A tryptophan on a β-strand, with a hydrophobic patch of helices and loops beside it, marked the site. The target was a bacterial methyl-accepting chemotaxis protein, and its partner was a 67-residue minibinder. All structures and binding effects here came from computation, with nothing measured at the bench.

The target sequence was: MPKTKLYANAKPSKSLKEKFVSQISEIVWKYKLSPDTINLAARDEFTEIQIFDILLKDPELSAEVLSVIDKAIPYPIFFRLCYEERIKGVAAFKRMAADGSGKWLVDEYFATEWMDSTNPAMSLPVALDLKTLYEQMLFMYIDLSPREGEALETLVERVKLIRKHRRELKALEAKMNCEKQFNRKVELNARVREIQERLRLLTVHC

The binder started as: SFSARGMSKEELLASILYFLSKNPEVLFTLKLERDEDDDDDGMKITVTPTNDNEEDKKVMDELVSAL

The two are predicted to dock like this:
């Protein structure tokens, strides 16, 4: 394969190379889930799903490091971060670009909590094809239940709004705690309650 | 094992991962170490196939040739 084609998939910044060496010990390509390996038919762009174990040097890993790996590989990836006999699942929502380029877009990342694991055998969800399998696996990583009939893409957008409003709320609460004038505190508190209501509406089922 | 020459270490890693992604039946482990013969942020990548068989060795030879 020509080197030029390989470079087109990922071009990380200089600051990123230090993170790779400092945060990651090993990248283990644990499973390749395909029609040949698990007897499930491909559907649409979902021809393979990759399972990676990432052996970490410390418990923190920058999402931008995982993004380099995701952009290099033209398939969905589920990462299992391993540190001191604990594991944490991390996966991006990956989707095909609508512009017909054949390029995968790496969207929002989702992560599980750290869990104790002395046995890495996890059961795959029941699915009839690789697209459905991917969706079911990613649902397990998203800490928000889908509403009735809610597509994966819509759920991801709803989570992104929740994350945005949580950041806004945290910033307003910090500003209010430092505010000494009563009238300004009242105005900030009104804004806080408005954002809290938006969060409530985004998180209720239906 | 591989050390970058004429490309960044991240570009080398991405190239290795892309190449290996096109080999559906072969699984690998990539070990990342600081390359002591390089600059402050040098990186050495060692690629090891999971199984010791002829197909895995052929893939490794192809990888060496592509880089």
């Amino acid at each position: 394969m020509p080197k030029t084609k390989l470079y087109a998939n990922a071009k990380p910044s200089k600051s990123l190379k230090e993170k790779f060496v400092s945060q990651i010990s090993e990248i283990v390509w644990k499973y390749k889930l395909s029609p040949d390996t698990i007897n499930l038919a491909a559907r649409d762009e979902f021809t393979e799903i990759q399972i990676f174990d990432i052996l970490l040097k410390d418990p923190e890993l920058s999402a931008e490091v995982l993004s380099v790996i995701d952009k290099a590989i033209p398939y969905p990836i589920f990462f299992r971060l391993c540190y001191e006999e604990r594991i944490k699942g991390v996966a991006a929502f990956k989707r095909m670009a609508a512009d017909g380029s054949g390029k995968w877009l790496v969207d929002e990342y989702f992560a599980t909590e750290w869990m104790d694991s002395t046995n890495p055998a996890m059961s795959l969800p029941v699915a009839l094809d690789l697209k459905t399998l991917y969706e079911q696996m990613l649902f397990m990583y998203i800490d928000l239940s889908p509403r009735e009939g809610e597509a994966l893409e819509t759920l991801v957008e709803r989570v992104k709004l929740i994350r945005k409003h949580r950041r806004e709320l945290k910033a307003l609460e910090a500003k209010m705690n430092c505010e000494k004038q009563f009238n300004r505190k009242v105005e900030l508190n009104a804004r806080v309650r408005e954002i809290q209501e938006r969060l409530r509406l985004l998180t209720v089922h239906c | 094992s591989f050390s970058a020459r004429g490309m960044s270490k991240e570009e080398l890693l991405a190239s290795i991962l892309y190449f290996l992604s096109k080999n559906p039946e072969v699984l690998f482990t990539l070990k990342l170490e600081r390359d002591e013969d390089d600059d402050d942020d040098g990186m050495k990548i060692t690629v090891t196939p999971t199984n010791d068989n002829e197909e895995d060795k052929k893939v490794m030879d192809e990888l060496v040739s592509a880089l």

In the starting model, the binder's first helix lay against target Phe20, Ile69, Ile73 and that tryptophan, Trp29. Its first strand paired with the target's, binder Phe28, Leu30 and Leu32 making backbone hydrogen bonds to target Trp29, Ile27 and Ser25, respectively.

The first design carried p.Glu10Val, in the binder's first helix. The glutamate had touched target Leu16 and Phe20 and hydrogen-bonded to the backbone of Lys17. Computed binding went up, making this the current lead. Valine nestled among target Pro12, Lys17, Phe20 and Val68, a largely nonpolar corner that probably suited it better than a charged group.

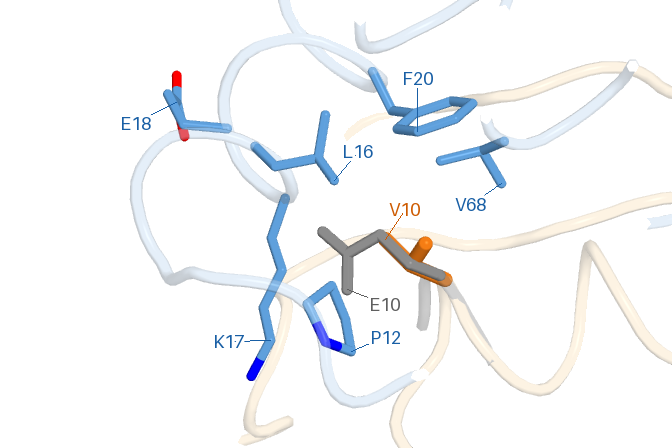
Binder p.Glu10Val is shown with the old side chain gray, the new one orange, and target residues including Leu16, Phe20 and Val68 blue. Only one of the repeated predictions is pictured each time, with dashes for its possible hydrogen bonds; the text counts only contacts that most of the models share.

Further along the helix, p.Tyr18Arg replaced a tyrosine resting against target Met1 and Pro74. It was predicted to be tolerated, and the current lead stayed. Arginine only grazed target Ala72, and binder Ser21 lost contact with target Tyr75, suggesting that the ring's packing had contributed little.

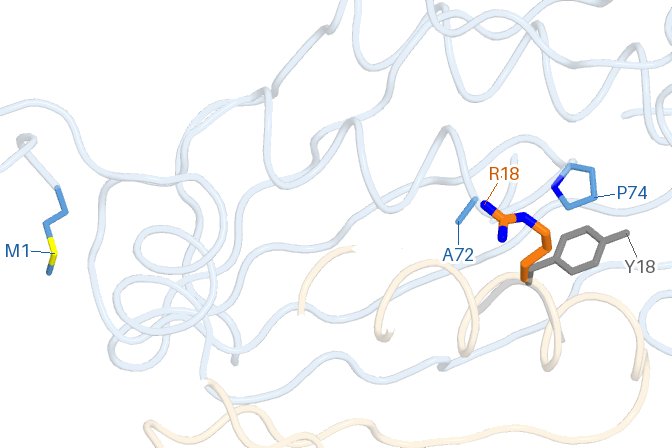
Binder p.Tyr18Arg is shown with target Met1, Ala72 and Pro74.

The next design combined p.Tyr18Arg with p.Leu12Arg and p.Met43Leu. Binder Tyr18 had touched target Met1 and Pro74, helical Leu12 had no stable partner, and Met43, on the second strand, met target Val21. The trio outperformed the current lead in silico and replaced it. The binder shifted: its Arg18 and Leu17 met target Ala72, and its Phe28 took up contact with target Trp29 as its Leu20 and Ser21 let go. Leu43 still touched target Val21, while Arg12 found no steady contact. Since p.Tyr18Arg alone had been neutral, the gain presumably involved the other mutations, but neither could be singled out.

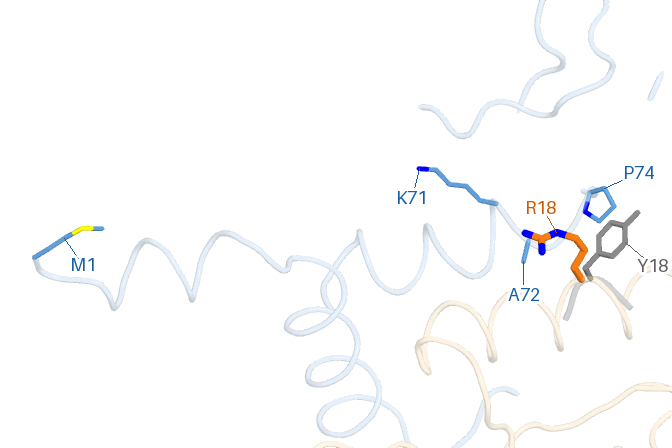
Binder p.Tyr18Arg is shown with target Met1, Lys71, Ala72 and Pro74.

Then came p.Lys22Gln, p.Lys31Val and p.Asp56Gly. Only binder Lys31, on the first strand, had a steady partner, target Glu26; the others sat in the two helices. Computed binding went down. Valine still touched Glu26, but binder Thr29 no longer did. Removing a positive charge beside that glutamate, or putting flexible glycine in a helix, might have contributed.

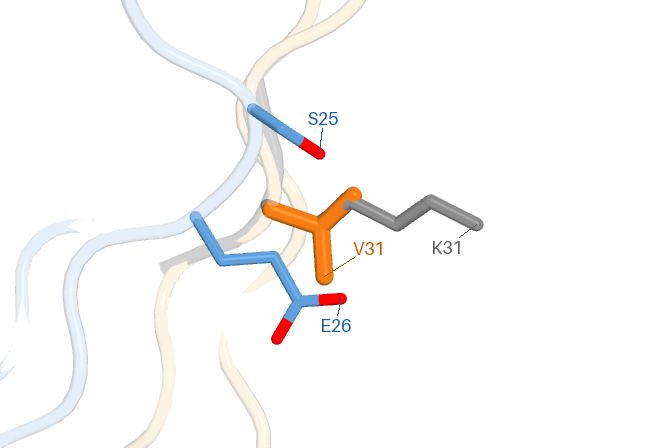
Binder p.Lys31Val appears beside target Ser25 and Glu26.

In the second helix, p.Lys58Arg changed a residue with no lasting target contact. Computed binding held level, and the mutation was left behind. Arginine made no lasting contact either, consistent with a charge-preserving swap away from the interface.

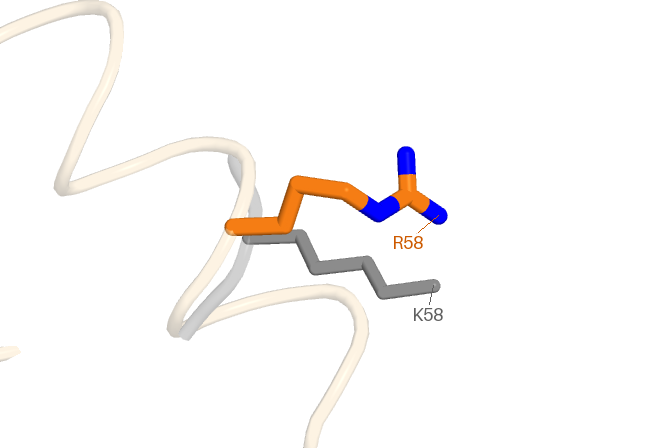
Binder p.Lys58Arg appears with no target residue near enough to draw.

Back on the first strand, p.Lys31Ile replaced the lysine lying against target Glu26. This was predicted to be tolerated, leaving the current lead in place. Isoleucine kept the contact, and binder Phe28 picked up target Phe52. The positive charge therefore seemed dispensable, which weakened the charge explanation for the earlier loss.

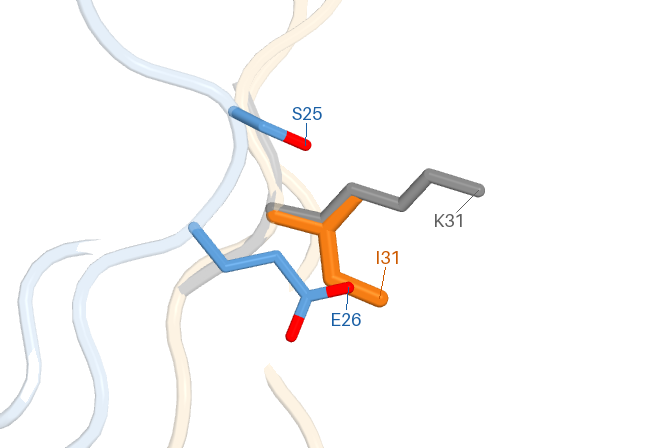
Binder p.Lys31Ile appears beside target Ser25 and Glu26.

With p.Phe28Glu, the mutation fell on a residue that both leaned on target Trp29 and paired with its backbone. The predicted loss was large. The binder could no longer be placed reliably, so no new contacts could be read. Plausibly, a carboxylate was a poor neighbor for the tryptophan ring and unsettled the strand pairing.

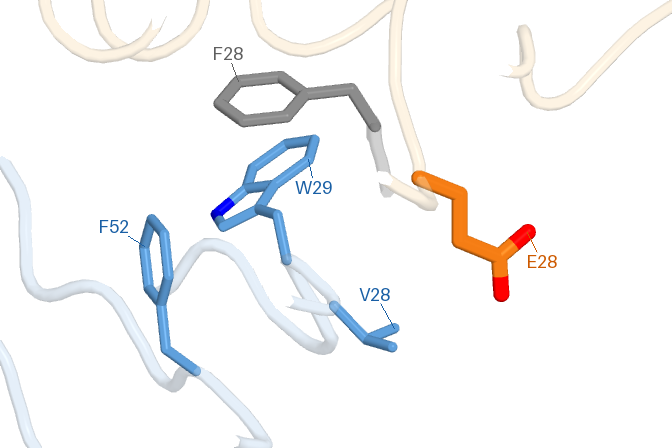
Binder p.Phe28Glu is shown with target Val28, Trp29 and Phe52.

Another design joined p.Lys31Val, p.Arg34Glu and p.Asp38Ala. Binder Lys31 had touched target Glu26, Arg34 on the same strand had met target Val21 and formed a salt bridge with Glu18, and loop residue Asp38 had no regular partner. It underperformed in silico. The Glu26 and Val21 contacts at the mutated positions survived, but the salt bridge disappeared. Placing an acid near target Glu18 was a likely cost, although that mutation was never tested alone.

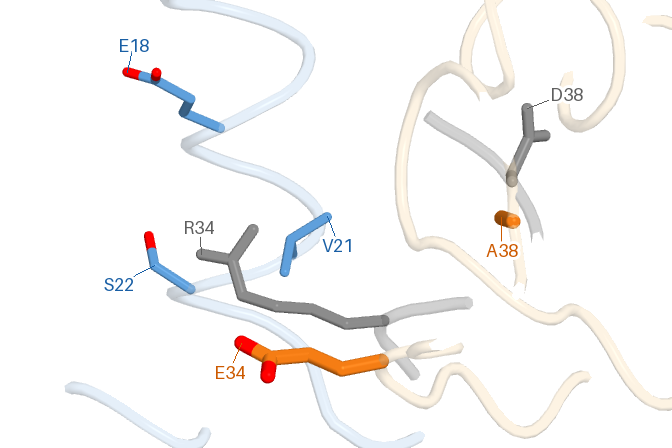
Binder p.Arg34Glu and p.Asp38Ala are shown with target Glu18, Val21 and Ser22.

The mutations p.Lys31Val and p.Asp38Ala returned alongside p.Asn23Phe, in the loop after the first helix. Of the original residues, only Lys31 had steadily touched the target, at Glu26. The combination was predicted to be damaging. Binder Phe23 made a backbone hydrogen bond to target Lys32, while the helix traded contacts with target Ala72 and Ile73 for Trp29. Every design containing Val31 had now lost ground, but it always had company, and the similar isoleucine was tolerated, so the cause remained open.

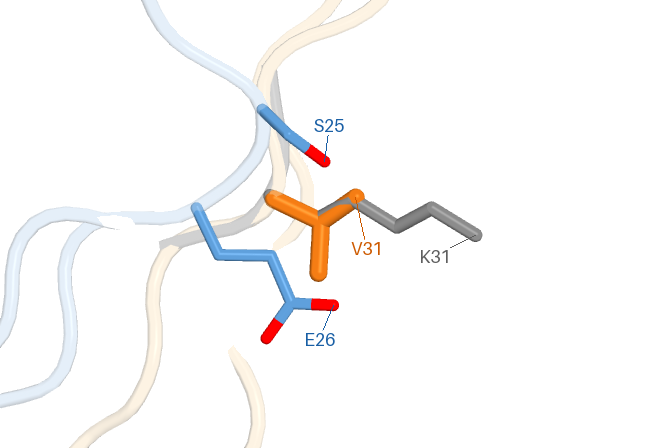
Binder p.Lys31Val is drawn with target Ser25 and Glu26.

On the second strand, p.Leu43Ser altered the leucine resting on target Val21. The result was a predicted loss. Serine scarcely reached the valine, probably being too short and polar to cover it as leucine and methionine had.

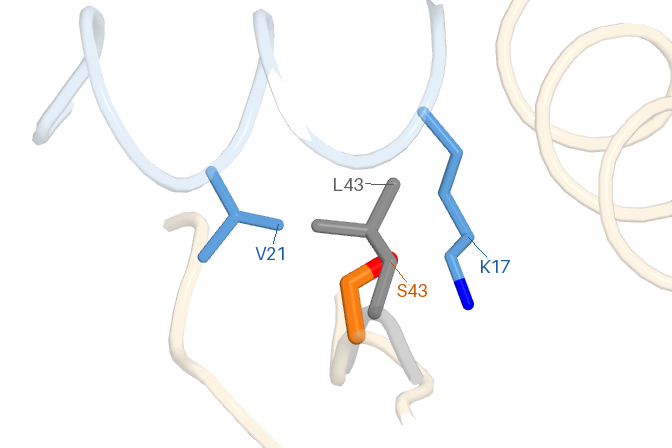
Binder p.Leu43Ser is drawn with target Lys17 and Val21.

Next were p.Leu13Val, p.Pro24Trp and p.Thr29Val. In the binder, helical Leu13 had contacted target Phe20, loop residue Pro24 had a backbone hydrogen bond to target Lys32, and strand residue Thr29 lay against target Glu26 and Val28. Computed binding fell sharply. The binder adopted a different pose, its Val13 meeting target Thr112, Met115 and Met140, and its Trp24 meeting target Lys30 and Tyr31. Val29 kept the threonine's partners. A shorter side chain at 13 or a bulkier loop might have dislodged the helix.

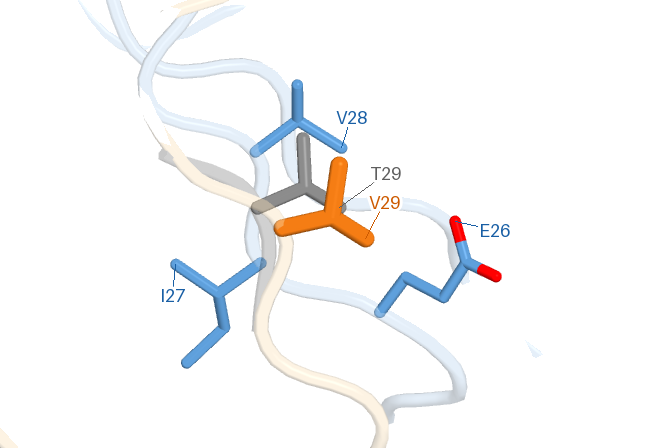
Binder p.Thr29Val appears with target Glu26, Ile27 and Val28.

The following design carried p.Lys9Tyr, p.Leu17Phe and p.Asp41Trp. On the binder's helix, Lys9 had touched target Lys17, and Leu17 had fitted against target Ile69, Ala72 and Ile73; loop residue Asp41 held target Lys17 through a salt bridge and a backbone hydrogen bond. It underperformed badly in silico. The pose shifted, with Tyr9 reaching target Phe20 and Phe17 reaching target Ile27 and Phe52. Trp41 had no stable contact, and binder Val10 lost target Lys17 and Phe20. Crowding by the new rings and loss of the salt bridge were both plausible causes.

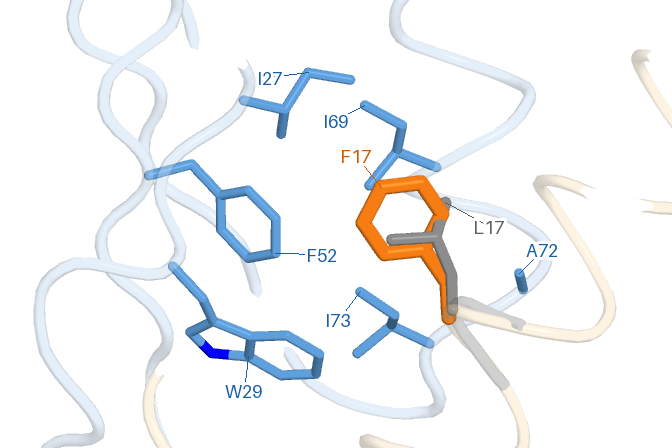
Binder p.Leu17Phe appears among target Ile27, Trp29, Phe52, Ile69, Ala72 and Ile73.

Then p.Leu32Met, p.Asp39Asn and p.Asp41Glu were tried together. Binder Leu32 had touched target Phe20 and Ile24 while pairing with Ser25; in the loop, Asp39 had no steady partner and Asp41 held target Lys17. The set was predicted to be severely damaging. Methionine kept the leucine's contacts, and glutamate kept the salt bridge but lost the backbone hydrogen bond. Elsewhere, binder Phe28 stopped packing against target Trp29. Longer side chains might have disturbed a close fit, though these contacts did not fully explain so large a loss.

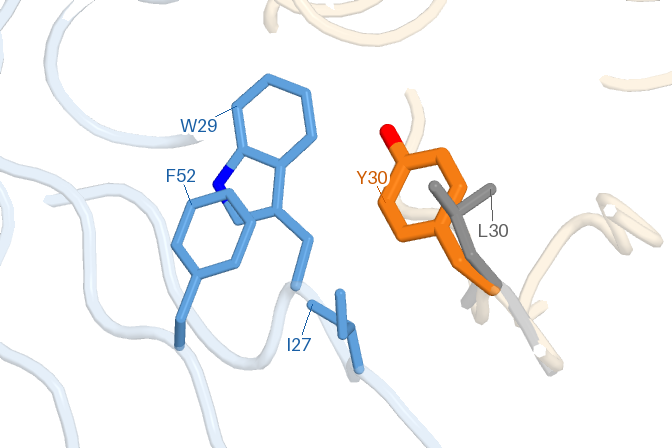
Binder p.Leu30Tyr is drawn with target Ile27, Trp29 and Phe52.

That three-mutation design had been immediately preceded by p.Leu30Tyr, made on the same current lead at a strand residue whose backbone paired with target Ile27. Computed binding dropped steeply, and no trustworthy arrangement of the complex emerged. The larger, hydroxyl-bearing ring perhaps could not fit while the strands remained paired.

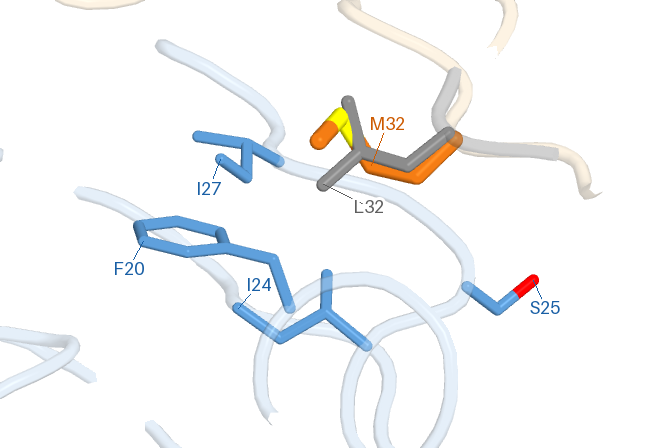
Binder p.Leu32Met is drawn with target Phe20, Ile24, Ser25 and Ile27.

In the first helix, p.Val10Ile changed the valine surrounded by target Leu16, Lys17, Phe20 and Val68. Computed binding was essentially unchanged, and valine stayed. Isoleucine touched the same residues, suggesting room for an extra carbon but little reward for it.

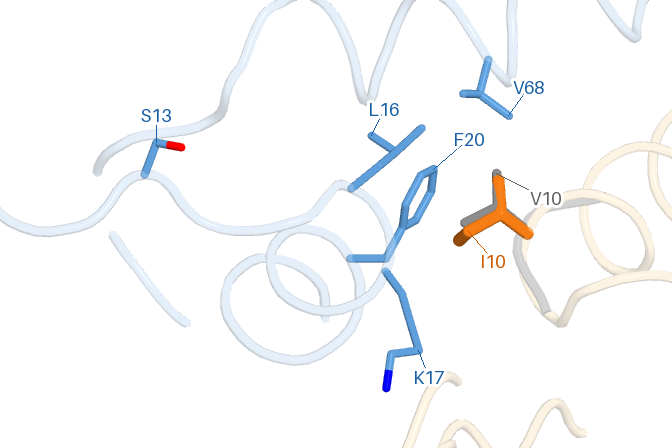
Binder p.Val10Ile is shown with target Leu16, Lys17, Phe20 and Val68.

The best design overall was thus the third, carrying p.Glu10Val, p.Leu12Arg, p.Tyr18Arg and p.Met43Leu. It far outperformed the start in silico, with a confidently predicted interface.

Its sequence was: SFSARGMSKVERLASILRFLSKNPEVLFTLKLERDEDDDDDGLKITVTPTNDNEEDKKVMDELVSAL

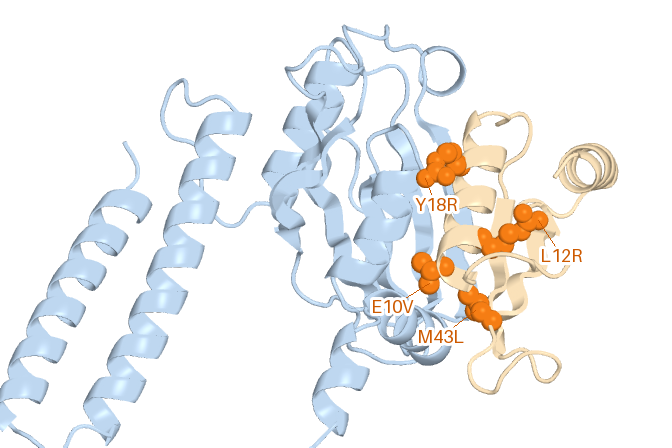
The whole complex is shown with the target pale blue, the binder pale orange, and side chains that differ from the start as orange spheres.

The predictions favored a binder whose strand paired with target Ser25, Ile27 and Trp29 through Leu32, Leu30 and Phe28. They favored nonpolar cover nearby: valine or isoleucine at binder position 10 and leucine at 13 against target Phe20, leucine at 17 against target Ile69 and Ile73, and leucine at 43 against target Val21. Binder Arg34 and Asp41, opposite target Glu18 and Lys17, seemed worth keeping, although they, like positions 13, 17 and 32, were changed only in combinations. Binder positions 18, 31 and 58 each accepted a substitution. The changes the predictions most clearly warned against were an acid at 10 or 28, tyrosine at 30, and a small polar residue at 43.